Client: What are the two sequences?

Consultant: The target is a cupin domain-containing protein from Actinomycetes, possibly a single domain of it: MAGTHKKPEELDTELTGGIKSGGEEWGEFTVRYVEVPAGTDVTPLLKGMPGDLCQCPHWGLMLKGEMWQRYADGSEMVTREGELFYWPPGHTGINHVDATFIEFSPTTDLRPVIEHMARLLE

The starting binder is a nanobody: QVQLQESGGGLVQPGGSLRLSCAASGFTFSRYVFRWYRQAPGEEREFVAFIWGGDGSTNYADSVKGRFTISRDNGKNTLYLQMNSLKPEDTAVYFCVASGVRVPESWGQGTQVTVSS

Residues are numbered sequentially along each chain, not by an antibody scheme. All structures and outcomes here are computed, not measured, and real binding may differ.

Client: Where is the site?

Consultant: On the target, one stretch runs from Glu14 along a strand into a loop at Gly17 and Gly18. Another runs from Pro37 to Asp41, and Asp98 lies at the site too. Helices supply Pro44, Leu45, Leu120 and Leu121, followed by the terminal Glu122. The nanobody covers this surface with all three CDRs and part of its framework.

Client: What happens when the binder gets Trp52His and Asn59Trp together?

Consultant: Predicted binding is reduced. In CDR2, Trp52 lies against the target's Pro44, Leu45, Leu120 and Leu121, while Asn59 touches its Asp41. The variant has no reliable placement, so its contacts are unknown. Histidine may be too polar for that hydrophobic patch, or tryptophan too bulky beside Asp41, but the pair cannot be separated. The starting design remains the incumbent, the best so far, on which each new design builds.

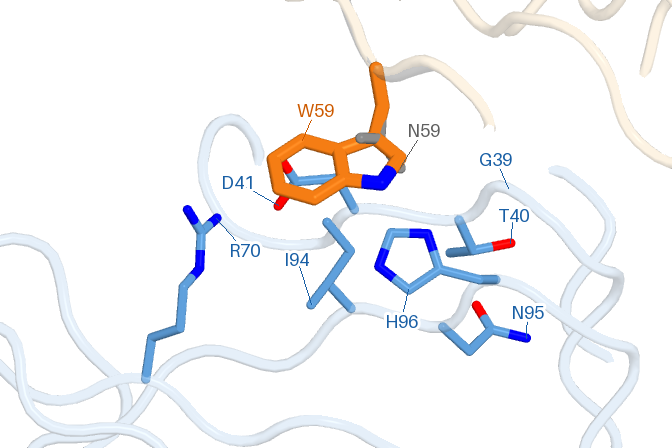
Asn59Trp laid onto the earlier pose near Asp41 and His96, with the old side chain gray, the new one orange and target residues blue. Only one of the repeated predictions is pictured each time, with dashes for its possible hydrogen bonds; some don't hold up in repeat predictions, and the text doesn't count them.

Client: What about Arg35Lys, in CDR1?

Consultant: Predicted affinity decreases. Arg35 hydrogen-bonds to the target's Gly17 backbone and Thr40, and touches Pro37. The lysine version cannot be positioned with confidence. It keeps the charge, but probably cannot bridge separate stretches of target as arginine's broad guanidinium group does.

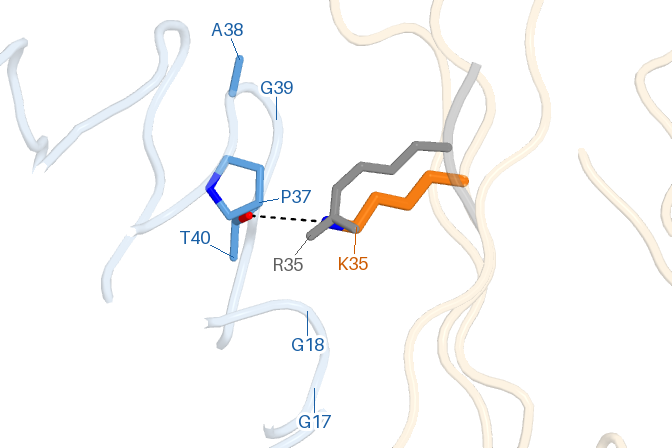
Arg35Lys with the target's Gly17, Pro37 and Thr40.

Client: And Arg102Ile, in CDR3?

Consultant: That is predicted to weaken binding. Arg102 forms a salt bridge with the target's Glu14 and a backbone hydrogen bond with Leu15. The new binding mode is uncertain, but isoleucine cannot form a salt bridge, which is a likely cost.

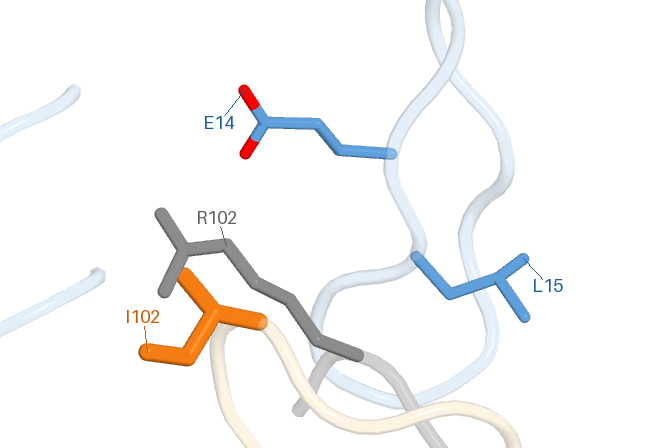
Arg102Ile beside the target's Glu14 and Leu15.

Client: How does Val33Phe fare?

Consultant: Predicted binding is improved. Val33 in CDR1 touches the target's Gly17; phenylalanine keeps that contact and also reaches Leu45. The larger ring seems to fill hydrophobic space that valine leaves open. This design becomes the incumbent.

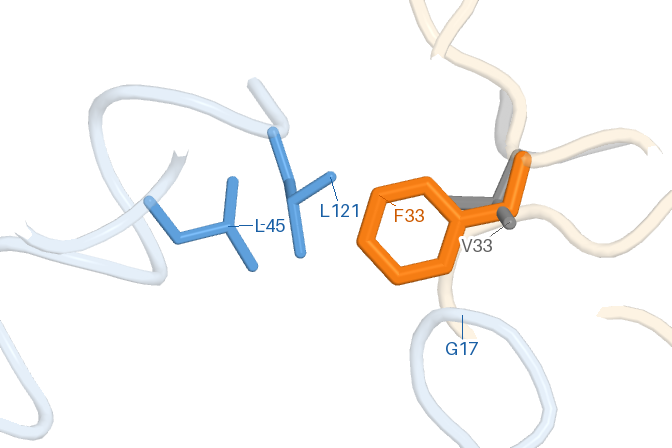
Val33Phe among the target's Gly17, Leu45 and Leu121.

Client: What does Arg31Tyr do?

Consultant: Predicted binding is much weaker. Arg31 in CDR1 rests against the target's Glu122 and hydrogen-bonds to its backbone. With tyrosine, no dependable arrangement emerges. A flexible, positive side chain plausibly suits this acidic chain end better than a rigid, neutral ring.

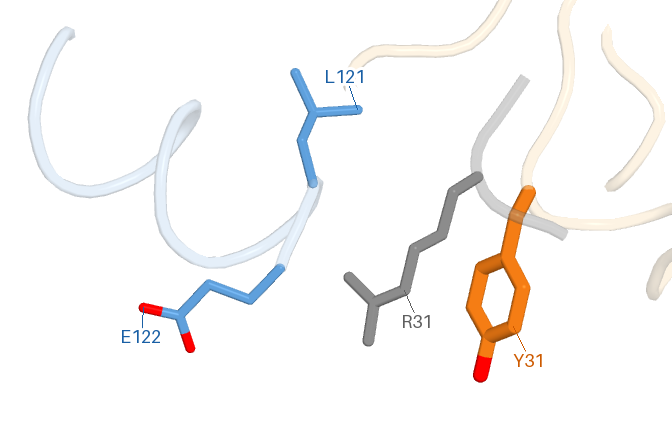
Arg31Tyr next to the target's Leu121 and Glu122.

Client: How about Trp52Phe?

Consultant: It is predicted to stabilize the complex. In the incumbent, Trp52 contacts the target's Pro44, Leu45 and Leu120. Phenylalanine keeps Pro44 and Leu45 and trades Leu120 for Leu121. Elsewhere, the binder's Phe47 gains contact with the target's His96, and its Phe50 with Thr40. The smaller, still hydrophobic ring may let this face settle closer. Phe52 joins Phe33 in the incumbent.

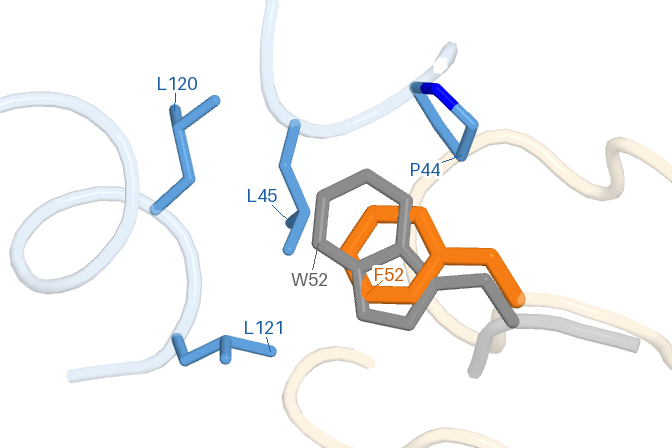
Trp52Phe with the target's Pro44, Leu45, Leu120 and Leu121.

Client: What does Arg35Lys do on this background?

Consultant: Predicted affinity decreases sharply. Arg35 here hydrogen-bonds to the target's Thr40 and the backbones of Gly17 and Gly39. Lysine keeps the Thr40 bond, touches Gly39 and bonds to the Ala38 backbone, but lets go of Gly17. The binder's Phe50 also loses Gly39 and Thr40, and CDR3 contacts shift. This supports the idea that arginine ties the two stretches together.

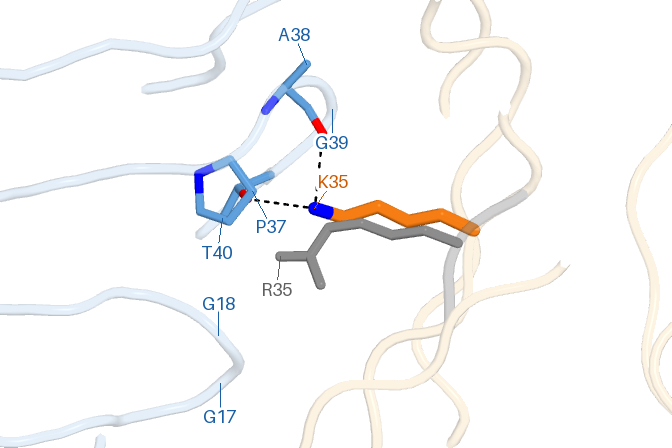
Arg35Lys with the target's Gly17, Ala38, Gly39 and Thr40.

Client: And Phe33Asn?

Consultant: Predicted binding is greatly reduced. Phe33 spans the target's Gly17 and Leu45, and the asparagine variant finds no convincing fit. A small polar amide is presumably a poor substitute where both valine and phenylalanine offer nonpolar surface.

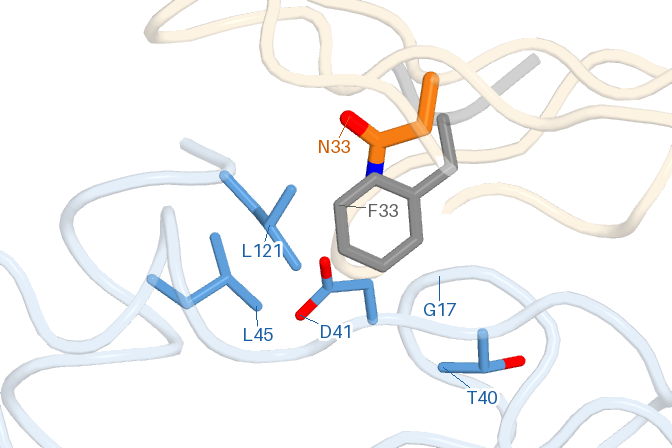
Phe33Asn laid onto the earlier pose near the target's Gly17 and Leu45.

Client: What is the outcome of Arg35Gly?

Consultant: It is predicted to destabilize the complex severely. The resulting geometry is uncertain, but glycine has no side chain to reach the target's Gly17, Gly39 or Thr40. Together with lysine, it suggests that this position needs arginine's reach and hydrogen-bonding pattern.

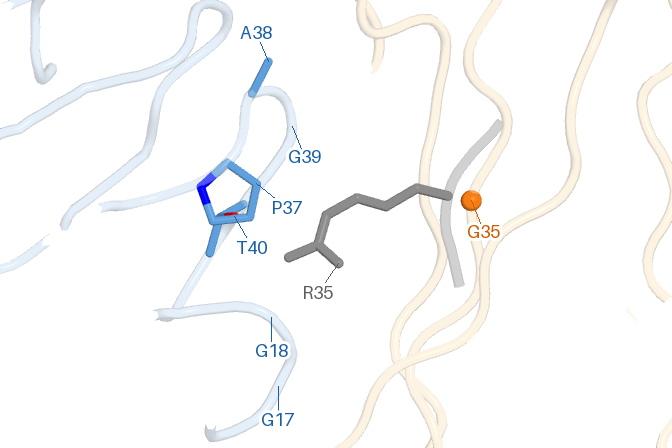
Arg35Gly laid onto the earlier pose near the target's Gly17, Gly39 and Thr40.

Client: What about Arg31Lys combined with Val103Thr?

Consultant: Predicted binding is stronger. Like Arg31 in the incumbent, Lys31 touches the target's Leu121 and Glu122, and it adds a hydrogen bond to the Glu122 backbone, which arginine made in an earlier design. Position 103 in CDR3 only grazes the target's Leu15, as valine or threonine. The visible change is at position 31, but neither mutation is isolated, so neither can take the credit. Both are carried forward.

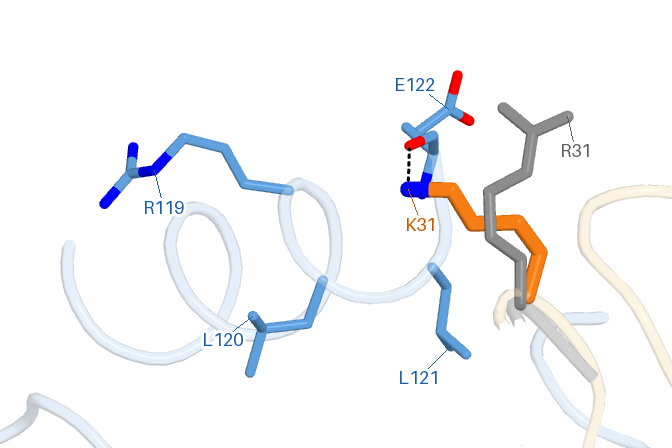
Arg31Lys beside the target's Leu121 and Glu122.

Client: How does Val101Leu turn out?

Consultant: Predicted affinity increases. Val101 in CDR3 reaches only the target's Leu121, whereas leucine also meets Thr16, Ala118 and Glu122. The extra nonpolar length appears to fill the space between the strand and the terminal helix. The incumbent now includes Leu101.

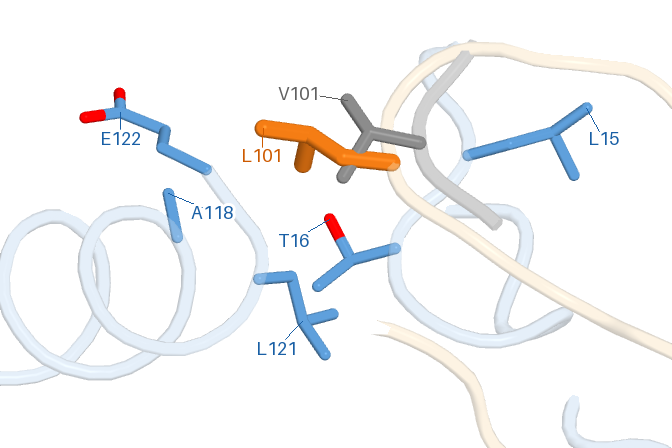
Val101Leu among the target's Thr16, Ala118, Leu121 and Glu122.

Client: And Phe52Asp?

Consultant: That is predicted to weaken binding greatly. Phe52 covers the target's Pro44, Leu45 and Leu121, and the aspartate variant has no trustworthy placement. Burying a short, charged group on this greasy patch would be costly, which fits the better predictions with tryptophan and phenylalanine.

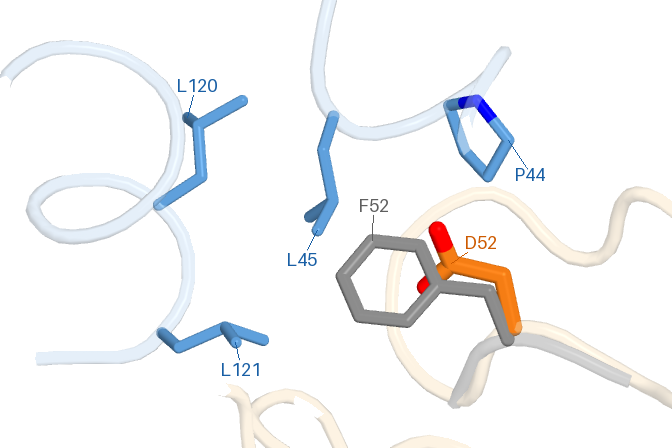
Phe52Asp laid onto the earlier pose near the target's Pro44, Leu45 and Leu121.

Client: What happens with Ser57Gly, in CDR2?

Consultant: Predicted binding is far weaker. Ser57 leans on the target's Pro44, while glycine keeps no consistent contact with the target. So small a contact hardly explains so large an effect; glycine may also loosen the loop that carries the binder's Phe52.

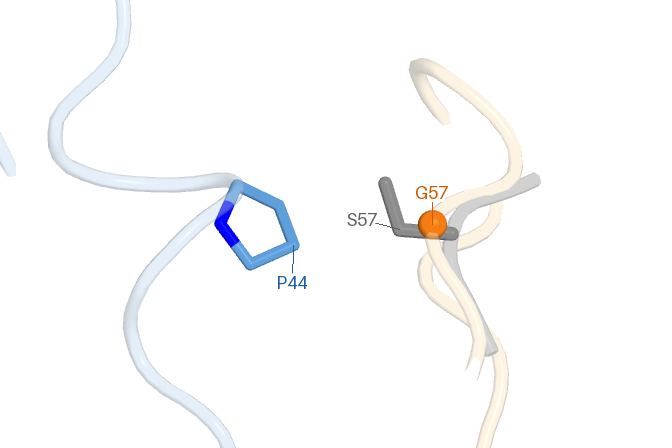
Ser57Gly beside the target's Pro44.

Client: What about Phe33Asn together with Gly100Tyr?

Consultant: Predicted affinity decreases steeply. In the incumbent, Phe33 touches the target's Gly17 and Leu45, and Gly100 in CDR3 makes a backbone hydrogen bond with Gly17. The variant's contacts cannot be read with confidence. Phe33Asn was already very damaging alone, so this says little about the tyrosine.

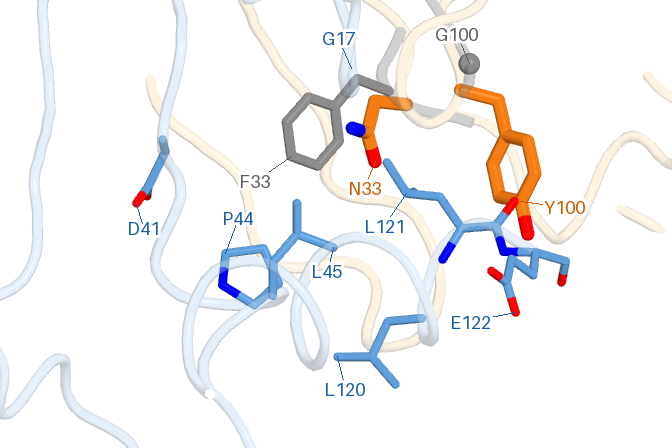
Phe33Asn and Gly100Tyr laid onto the earlier pose near the target's Gly17, Leu45 and Leu121.

Client: And Ser99Thr with Gly100Asp?

Consultant: The pair is predicted to destabilize the complex markedly. Thr99 touches the target's Gly17 as serine does, but Asp100 loses glycine's backbone bond to it and only brushes Leu121. The binder's Thr103 takes up a backbone bond with Gly17, and its Glu105 meets Gly17 and Gly18. Meanwhile Lys31 loses the target's Leu121 and Glu122, and Phe33 loses Gly17. CDR3 seems to shift at CDR1's expense, though neither mutation can be singled out.

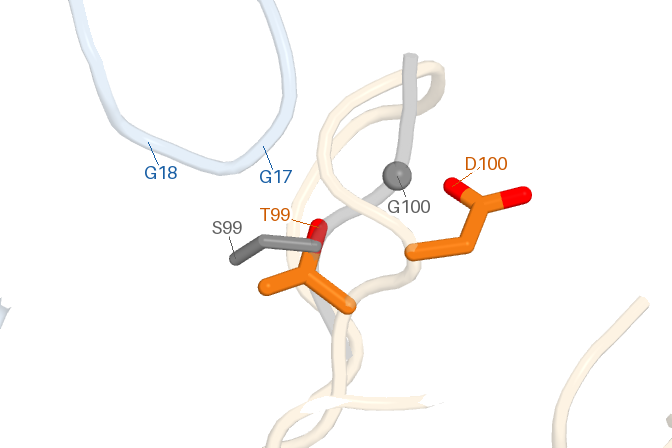
Ser99Thr and Gly100Asp near the target's Gly17 and Gly18.

Client: How does Glu105Tyr fare?

Consultant: Predicted binding is strongly reduced. Glu105 in CDR3 only skims the target's Gly18 and Pro37, and the tyrosine version has no well-defined position on the target. Those light contacts do not account for the loss. The ring might crowd the interface or alter the loop's shape.

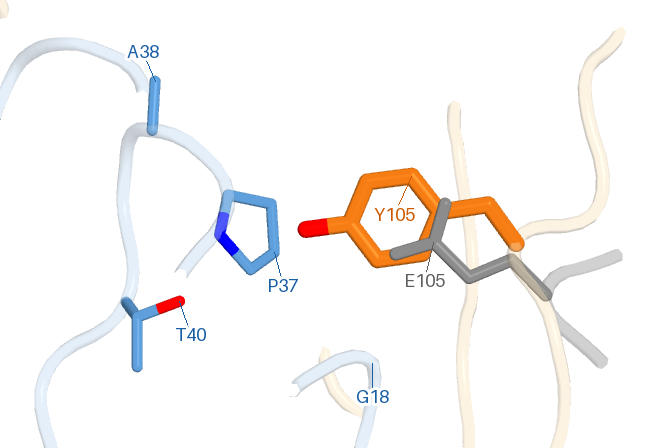
Glu105Tyr near the target's Gly18 and Pro37.

Client: What does Leu101Gln do?

Consultant: Predicted binding is weaker. Glutamine keeps contact with the target's Thr16 and adds a hydrogen bond to it, but gives up Ala118, Leu121 and Glu122. The binder's Glu105 gains contact with Gly18. These gains apparently do not repay the lost hydrophobic contact with the helix.

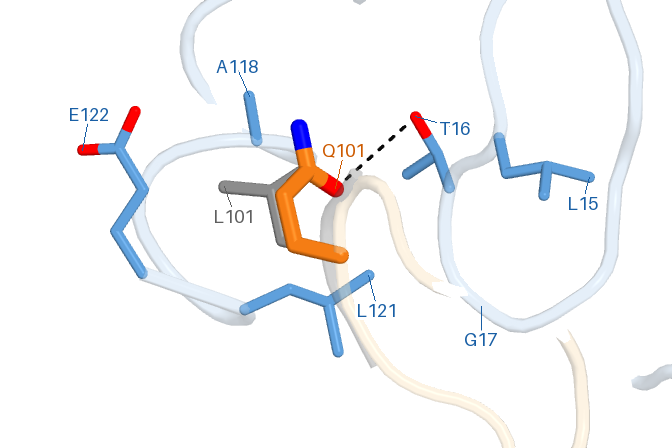
Leu101Gln with the target's Thr16, Ala118, Leu121 and Glu122.

Client: And Lys31Trp?

Consultant: Predicted affinity decreases substantially. Lys31 lies along the target's Leu121 and Glu122 and bonds to the Glu122 backbone. Tryptophan leaves the binding mode unresolved, as tyrosine did, so this spot appears to prefer a slender, positive side chain to an aromatic one.

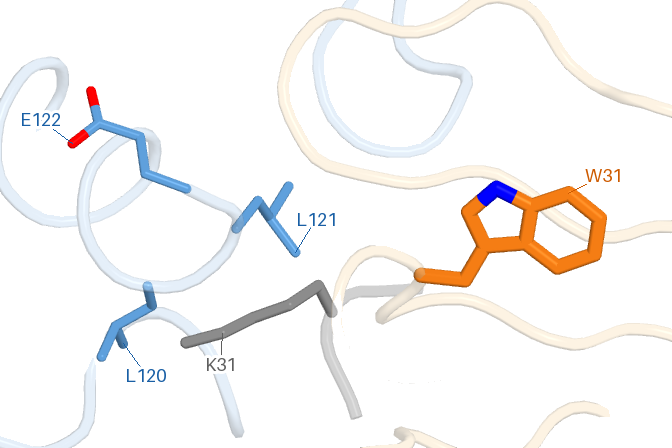
Lys31Trp laid onto the earlier pose near the target's Leu121 and Glu122.

Client: What about Gly100Tyr alone?

Consultant: It is predicted to weaken binding considerably. Tyrosine touches the target's Leu121 and hydrogen-bonds to its backbone, but glycine's backbone bond to Gly17 disappears. The binder's Ser99 and Leu101 form new bonds to the backbone around Gly17. However, Arg35 loses its bond to Gly17, Lys31 loses Leu121, and Phe52 loses Leu45. As in the design containing Asp100, a side chain here seems to disturb the surrounding interface.

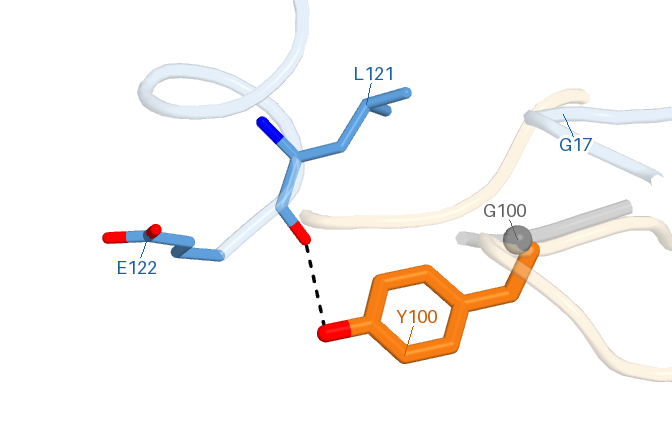
Gly100Tyr with the target's Gly17, Leu121 and Glu122.

Client: Which design is best overall?

Consultant: The one carrying Arg31Lys, Val33Phe, Trp52Phe, Val101Leu and Val103Thr. Its predicted binding is much stronger than that of the starting design, and its interface is modelled with confidence. Its sequence is: QVQLQESGGGLVQPGGSLRLSCAASGFTFSKYFFRWYRQAPGEEREFVAFIFGGDGSTNYADSVKGRFTISRDNGKNTLYLQMNSLKPEDTAVYFCVASGLRTPESWGQGTQVTVSS

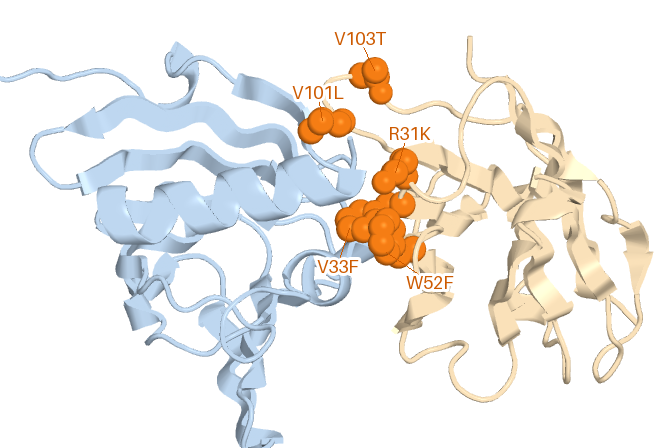
The whole final complex, with the target pale blue, the binder pale orange and side chains that differ from the start as orange spheres.

Client: So what does this target want from a binder?

Consultant: The predictions favor well-fitted hydrophobic side chains against its helices. On the binder, that means phenylalanine at 33 reaching Leu45, phenylalanine at 52 over Pro44, Leu45 and Leu121, and leucine at 101 between Thr16 and the terminal helix.

They also favor specific polar partners. The binder's Arg35 links the target's Gly17 to Gly39 and Thr40, and Gly100 bonds backbone to backbone with Gly17. Arg102 pairs with the target's Glu14, and lysine or arginine at 31 meets Glu122. The final model also has salt bridges from the binder's Arg45 to Asp98 and from its Asp55 to Lys47, though no mutation probes them.

The predictions argue against polar replacements at 33, 52 and 101, aromatic rings at 31, 100 and 105, glycine at 57, and giving up the arginines at 35 and 102. They favor new contacts that leave the existing network around the target's Gly17 and Leu121 in place.